The target is a bacterial acylphosphatase, a small enzyme that hydrolyses acyl phosphates. The site addressed by this nanobody spans parts of two helices and the neighbouring loops, including stretches near both ends of the chain.

Target sequence: MVKKSIERLHATVFGRVQGVSFRFYTRDTASELDLTGWVANRYDGSVEVVAEGPRAALDRLLEFLHQGPPMARIDQVQHEYFPATGEFKHFTIE

Starting nanobody: EVQLVESGGGLVQPGGSLRLSCAASGFTIYSSYAIGWVRRAPGKGEELVAYILVRVGITDYADSVKGRFTISADISKNTAYLQMNSLRVEDTAVYYCAKLRFAYGGVYVHWGQGTLVTVSS

A model of the two together, with the target as the first chain:
């Protein structure tokens, strides 16, 4: 089944990453890669991303998270891969 | 009407090579849909062995075929290919071309009719 070929990326992005359109760029990037999931601002000023899809596409998204949009400063990206649940239809901003 | 027509299957000895073709019509392979190769062997379930997202240039492979199989596309011919090298008896299967999305963990939207690959001495 196609489900066995997809994974879940969970990433947390630290730095000056809120208020710089990070979530909009992340959603647009993820959608172009046929990824599903969500991106959200966290209470501690970080941005949290959950994405599901093929590993090659997730790696492309992770590359973007290390770069960020023009106005962002990326200090650290923490990430981990998990088995996908297949629960998401779209990639959304939370 | 969307159609996917596979060709290139046949009988080959272990260690041999085959190239499968998937001619698409009714949609462009330059799209947000992945084109994949799925195989079915007797008594086994389906295995997605390779896919390509042509618009963004992403390919990936099942571990069972990684390093031996290569998926590619020719947009001008609206055709995807699967180059299969170093074939093994366990690669024997009917190979289907499929149009798919990864929403909800993956959905096959259309299938071809399949082409038989037999790897035998």
């Amino acid at each position: 089944m196609v489900k066995k070929s997809i994974e879940r990326l969970h990433a947390t992005v630290f730095g000056r990453v809120q208020g710089v359109s990070f979530r909009f760029y992340t959603r647009d990037t993820a959608s172009e890669l046929d990824l599903t999931g969500w991106v959200a601002n966290r209470y501690d000023g970080s941005v949290e991303v959950v994405a599901e899809g093929p590993r090659a596409a997730l790696d492309r998204l992770l590359e973007f998270l290390h770069q960020g949009p023009p106005m962002a400063r990326i200090d650290q990206v923490q990430h981990e891969y998990f088995p996908a649940t297949g629960e998401f239809k779209h990639f959304t901003i939370e | 009407e969307v159609q996917l027509v596979e060709s290139g299957g046949g009988l080959v000895q272990p260690g041999g090579s085959l190239r499968l073709s998937c001619a698409a019509s009714g949609f462009t392979i330059y799209s947000s849909y992945a084109i994949g190769w799925v195989r079915r062997a007797p008594g086994k379930g389906e295995e997605l062995v390779a896919y390509i997202l042509v618009r963004v240039g992403i390919t990936d492979y099942a571990d069972s075929v990684k390093g031996r199989f290569t998926i590619s596309a020719d947009i001008s011919k609206n055709t995807a290919y699967l180059q299969m090298n170093s074939l093994r008896v366990e690669d024997t299967a009917v190979y289907y071309c499929a149009k798919l999305r990864f929403a909800y963990g993956g959905v096959y939207v259309h299938w071809g009719q399949g082409t038989l690959v037999t790897v035998s001495s």

Every structure and binding outcome here is a computational prediction, and none comes from an assay. Residues are numbered sequentially along each chain, not by an antibody scheme. Each step makes one substitution in the template, the best nanobody so far, whose three binding loops are called CDR1, CDR2 and CDR3.

## Step 1: G105S

If G105S were made, would binding suffer? Yes, it is predicted to. Gly105 in CDR3 shares a backbone hydrogen bond with target Lys3, whereas the serine variant has no reliable bound pose. Perhaps the loop needs a conformation that glycine adopts more easily. The starting design remains the template.

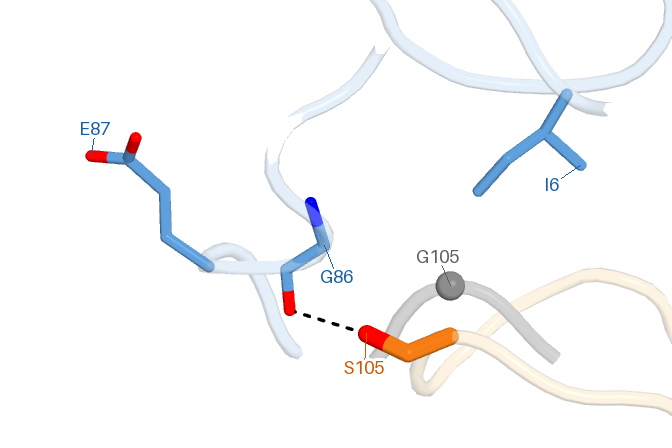
G105S, with the old residue in gray, the new in orange, and target Ile6, Gly86 and Glu87 in blue. These views use one predicted model apiece and draw its polar contacts as dashes; a bond that most other predictions lack is treated as absent in the text.

## Step 2: Y104Q

In what direction, if any, does Y104Q move binding? Downward, by prediction. Tyr104 in CDR3 lies against target Glu87, Phe88 and Lys89 and pairs its backbone with that of Phe88. With glutamine, the nanobody's placement becomes uncertain. Glutamine offers the same backbone groups, so the missing ring is the likelier cause.

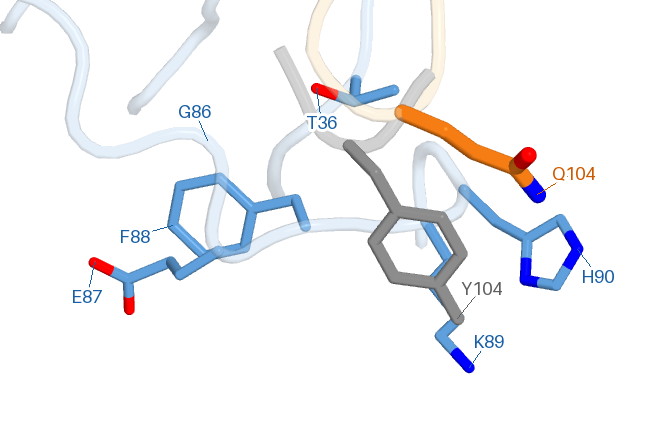
Y104Q beside target Glu87, Phe88, Lys89 and His90.

## Step 3: F102Y

What does F102Y do to affinity? It reduces the computed affinity. Phe102 in CDR3 nestles among target Val2, Ile6, Asp34 and Pro54, with a backbone hydrogen bond to Asp34. The tyrosine variant finds no convincing fit, which suggests that this largely nonpolar patch accommodates an added hydroxyl poorly.

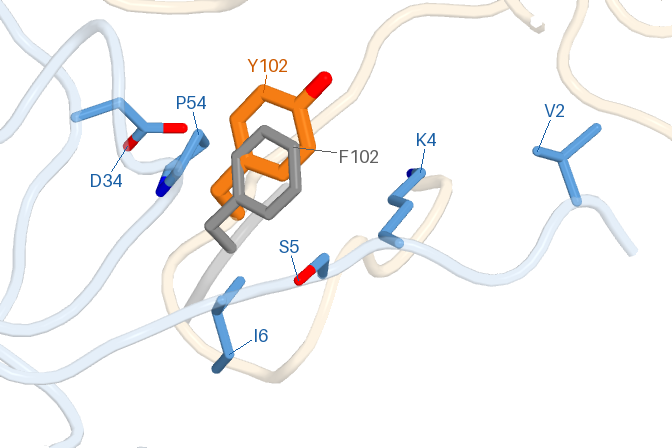
F102Y among target Val2, Ile6, Asp34 and Pro54.

## Step 4: F102R

Does F102R do anything to binding at all? Yes, it weakens predicted binding. The ring that meets target Ile6 and Pro54 gives way to a flexible, charged chain, and no dependable pose emerges. Target Asp34 might seem a partner for arginine, but any attraction apparently fails to replace the hydrophobic packing.

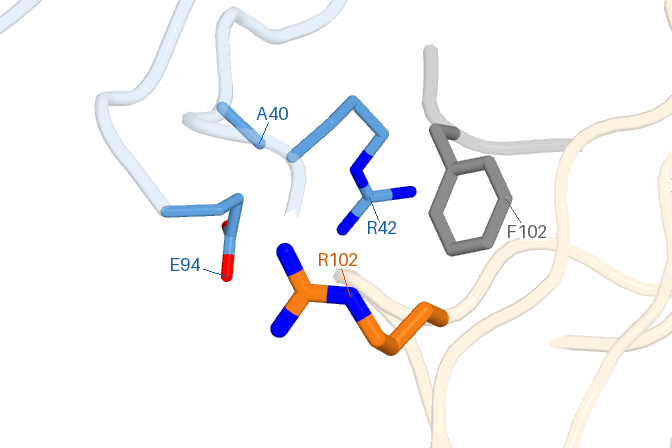
F102R, with the old binder overlaid on the new pose, and target Ala40, Arg42 and Glu94.

## Step 5: L100Y

How is binding affected by L100Y? Negatively, in the model. Leu100 in CDR3 has no consistent target contact in this template, yet tyrosine leaves the complex poorly defined. Lost contacts cannot explain this, though a larger side chain might disturb the loop's shape.

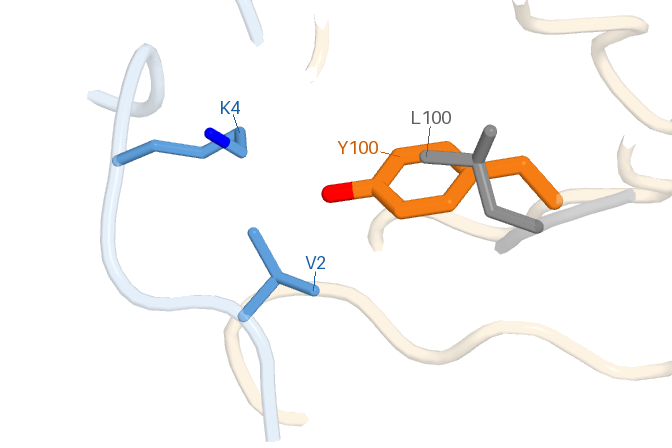
L100Y with target Val2 and Lys4.

## Step 6: G106E

Should G106E be considered a downgrade from the template? Yes, a predicted downgrade. Gly106 in CDR3 only grazes target Val2, and the glutamate variant cannot be placed with confidence. A charge beside that nonpolar residue may be costly.

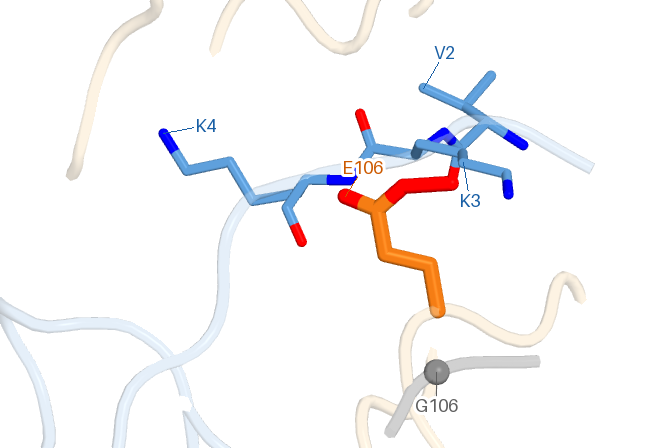
G106E with target Val2, Lys3 and Lys4.

## Step 7: A103S

Would binding suffer if A103S were made? Yes, modelled binding suffers. Ala103 in CDR3 brushes target Thr36, Phe88 and Lys89, while serine yields no trustworthy pose. Such light contacts explain little, but the hydroxyl may give up water without finding a new hydrogen-bond partner.

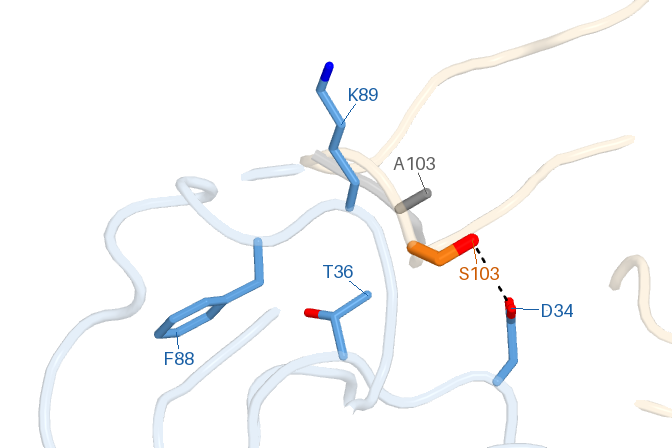
A103S with target Asp34, Thr36, Phe88 and Lys89.

## Step 8: Y51V

Which way, if any, does Y51V move binding? The prediction moves downward. Tyr51 in CDR2 rests on target Pro54, and with valine the binding arrangement is unresolved. Aromatic rings pack well against proline, and valine is probably too short to supply that surface.

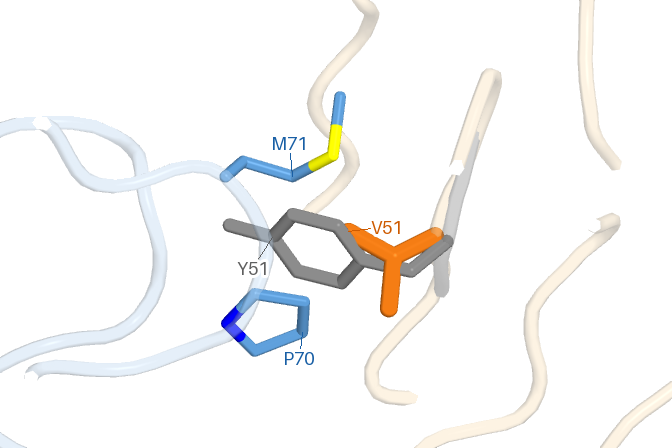
Y51V, with the old binder overlaid on the new pose, and target Pro70 and Met71.

## Step 9: G106F

What does G106F do to affinity for the target? It lowers the expected affinity. Glycine's faint contact with target Val2 gives way to an uncertain pose. Phenylalanine might look a natural neighbour for valine, but its rigid bulk may be hard to fit into this part of CDR3.

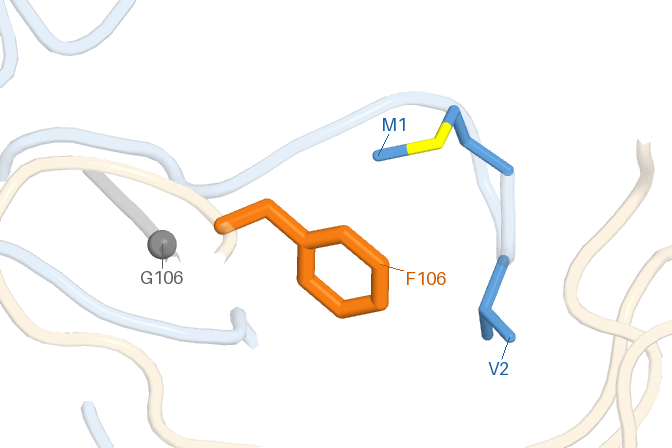
G106F with target Met1 and Val2.

## Step 10: Y51F

Does Y51F change binding at all? Yes, it strengthens predicted binding. Phenylalanine in CDR2 sits against target Pro54 just as tyrosine does. Taken with the valine result, this suggests that the ring does the useful work, while the hydroxyl may be costly to bury. Y51F enters the template.

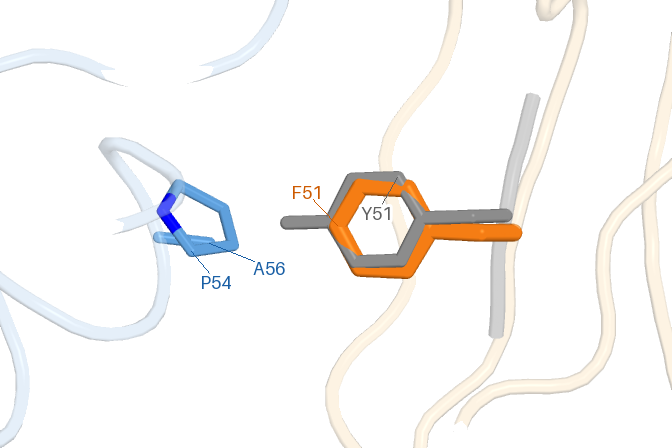
Y51F beside target Pro54 and Ala56.

## Step 11: F102V

How does binding respond to F102V? Very negatively, by prediction. Phe102 contacts target Val2, Ile6, Asp34 and Pro54, whereas valine gives no credible complex. Being hydrophobic is apparently not enough, and a small branched side chain probably cannot span this patch. Phe102 stays.

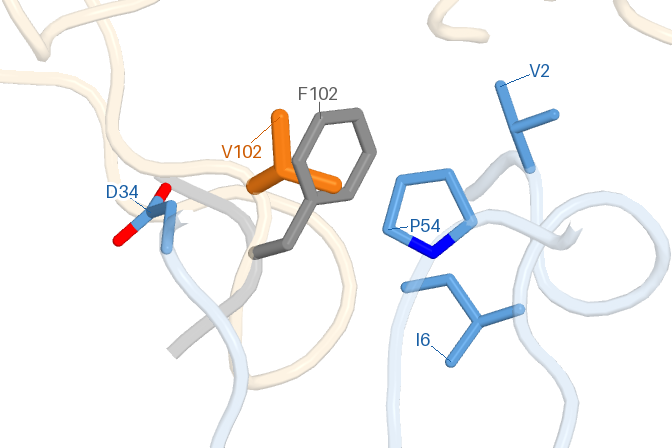
F102V with target Val2, Ile6, Asp34 and Pro54.

## Step 12: I58V

Is the I58V variant a downgrade from the template? No, it is a computed upgrade. Ile58 in CDR2 meets target Leu33, Ala56, Ala57 and Arg60. Valine, one carbon smaller, keeps Ala56 and Arg60, and binder Asp60 regains the contact with target Ala56 seen in the starting design. Less bulk may let this stretch settle more comfortably against the helix. I58V joins Y51F in the template.

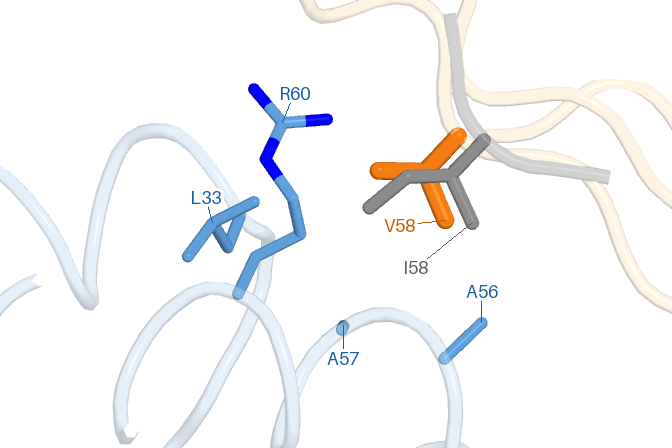
I58V beside target Leu33, Ala56, Ala57 and Arg60.

## Step 13: L100N

If L100N were made, would binding suffer? Yes, the predicted loss is large. In the current template, Leu100 leans on target Val2, and asparagine leaves the pose in doubt. Since tyrosine also fares poorly, an aliphatic side chain may best support CDR3 here. Leucine is retained.

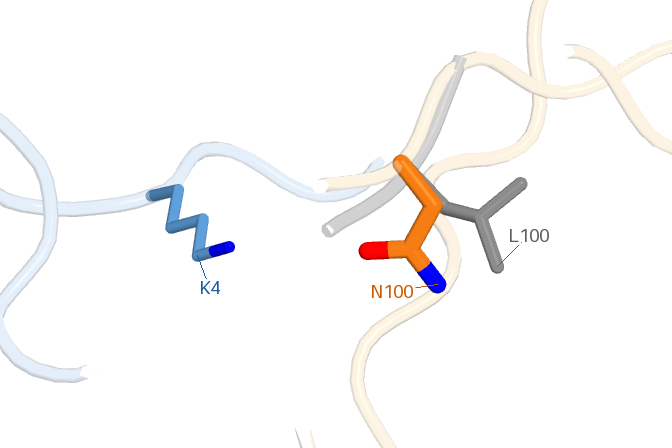
L100N, with the old binder overlaid on the new pose, and target Lys4.

## Step 14: L53I

In what direction, if any, does L53I shift binding? Downward, in the model. Leu53 in CDR2 presses against target Asp34, but isoleucine only skims target Glu32, Leu33 and Asp34. The two are isomers, so shape is the likely issue, with branching nearer the backbone loosening the fit.

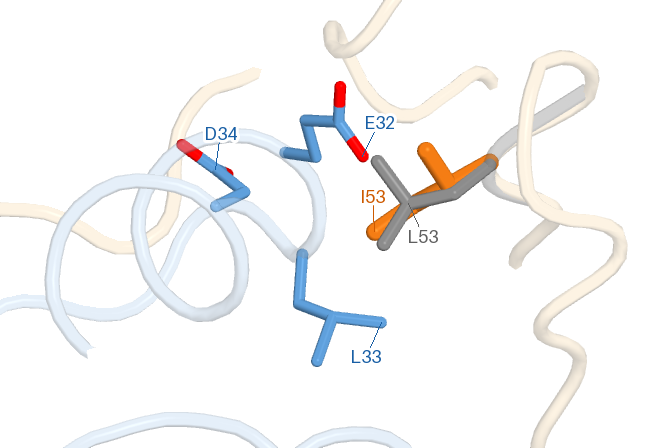
L53I beside target Glu32, Leu33 and Asp34.

## Step 15: V58W

What happens to affinity with V58W? Predicted affinity falls sharply. Val58 fits against target Ala56 and Arg60, while the tryptophan variant has no well-supported placement. Valine outranks isoleucine and far outranks tryptophan, which points to limited room against this helix.

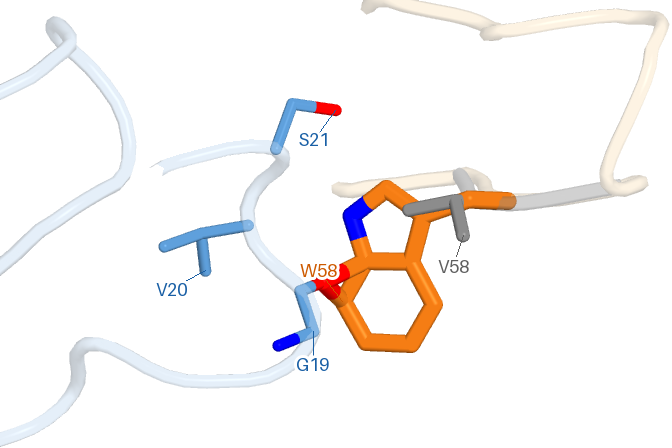
V58W, with the old binder overlaid on the new pose, and target Gly19, Val20 and Ser21.

## Step 16: Y104H

Does Y104H do anything to binding? Yes, it weakens computed binding. Tyr104 lies along target Phe88 and Lys89 and bonds to the Phe88 backbone. Histidine makes only glancing contact with target Lys89 and His90, and binder Gly105 loses its hydrogen bond to target Lys3. A smaller, more polar ring seems unable to hold the loop in the same place.

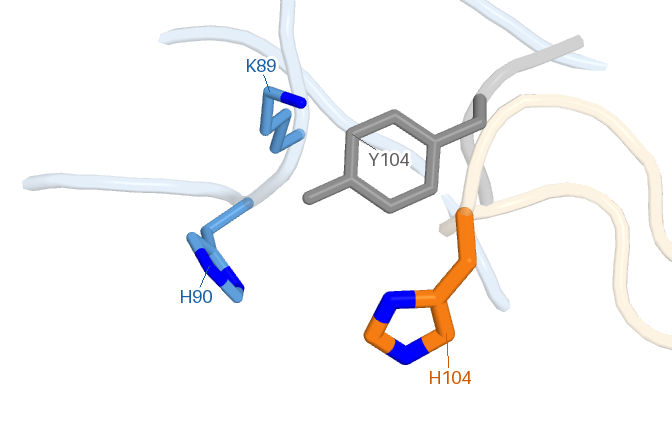
Y104H, with the old binder overlaid on the new pose, and target Lys89 and His90.

## Step 17: G106R

How is binding affected by G106R? Very negatively, according to the prediction. Glycine lightly touches target Val2, and arginine finds no lasting partner. Binder Leu53 shifts from target Asp34 to Leu33, binder Val107 replaces Phe102 against target Val2, and binder Gly105 loses its bond to target Lys3. A positive charge may sit badly near target Lys3 and Lys4. The template is unchanged.

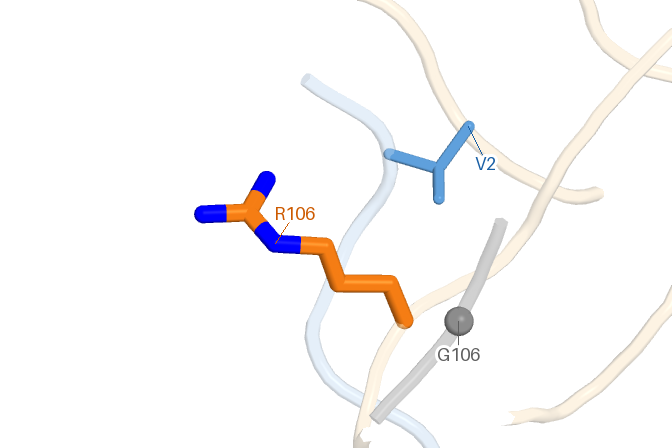
G106R with target Val2.

## Step 18: G106Q

Should G106Q count as a downgrade from the template? No, it is a large predicted upgrade, and it is kept. Glutamine merely trades glycine's light touch on target Val2 for one on target Ile6. Elsewhere, binder Ser32 in CDR1 gains contact with target Glu32, and the binder's framework residues Val38 and Glu46 close onto target Val2.

Binder Leu53, Phe102 and Gly105 lose their respective contacts with target Asp34, Val2 and Lys3, just as with arginine, so those losses cannot explain the opposite outcomes. A neutral, flexible side chain may permit a rearrangement that glutamate, phenylalanine and arginine do not, though its own contacts do not show how.

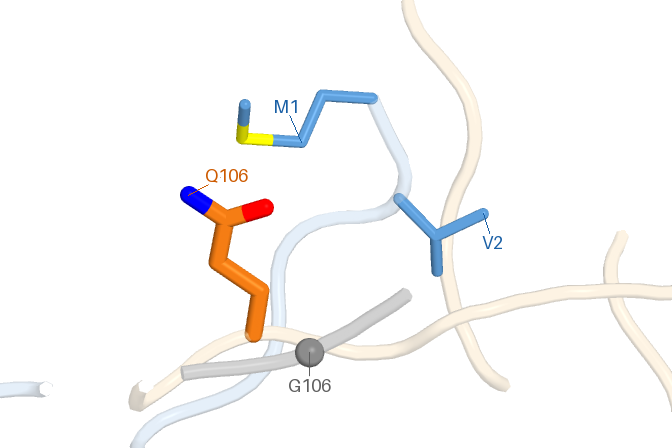
G106Q with target Met1 and Val2.

## What this target asks of a binder

The best design in the series carries Y51F/I58V/G106Q. It has a confidently modelled interface and is predicted to bind far better than the start.

Final nanobody: EVQLVESGGGLVQPGGSLRLSCAASGFTIYSSYAIGWVRRAPGKGEELVAFILVRVGVTDYADSVKGRFTISADISKNTAYLQMNSLRVEDTAVYYCAKLRFAYGQVYVHWGQGTLVTVSS

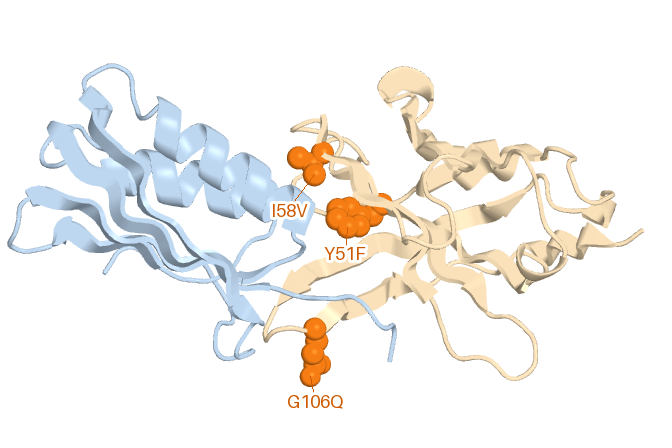
The whole final complex, with the target pale blue, the binder pale orange and the side chains of Y51F/I58V/G106Q as orange spheres.

In CDR3, the predictions favor two aromatic anchors: Phe102 against target Ile6, Asp34 and Pro54, and Tyr104 along target Glu87, Phe88 and Lys89, each with a backbone hydrogen bond. Around them, the preferred binder residues are aliphatic Leu100, small Ala103 and Gly105, and neutral, polar Gln106. In CDR2, they favor a ring without a hydroxyl at 51 against target Pro54, leucine at 53 against target Leu33, and compact valine at 58 against target Ala56 and Arg60.

The final model also surrounds target Val2 with binder Val38, Glu46, Val109 and Trp111, and forms salt bridges from binder Arg55 to target Glu32 and from binder Asp60 to target Lys4. No step tests those binder positions.

For the binder, the predictions argue against added hydroxyls at 102, 103 and 105, a small or charged replacement at 102, smaller polar residues at 104, tyrosine or asparagine at 100, and charge or phenylalanine at 106. They also disfavor losing the ring at 51, moving the branch at 53 and adding bulk at 58. Overall, they favor side chains closely matched in shape to this surface, where even one hydroxyl or methyl group changes the outcome.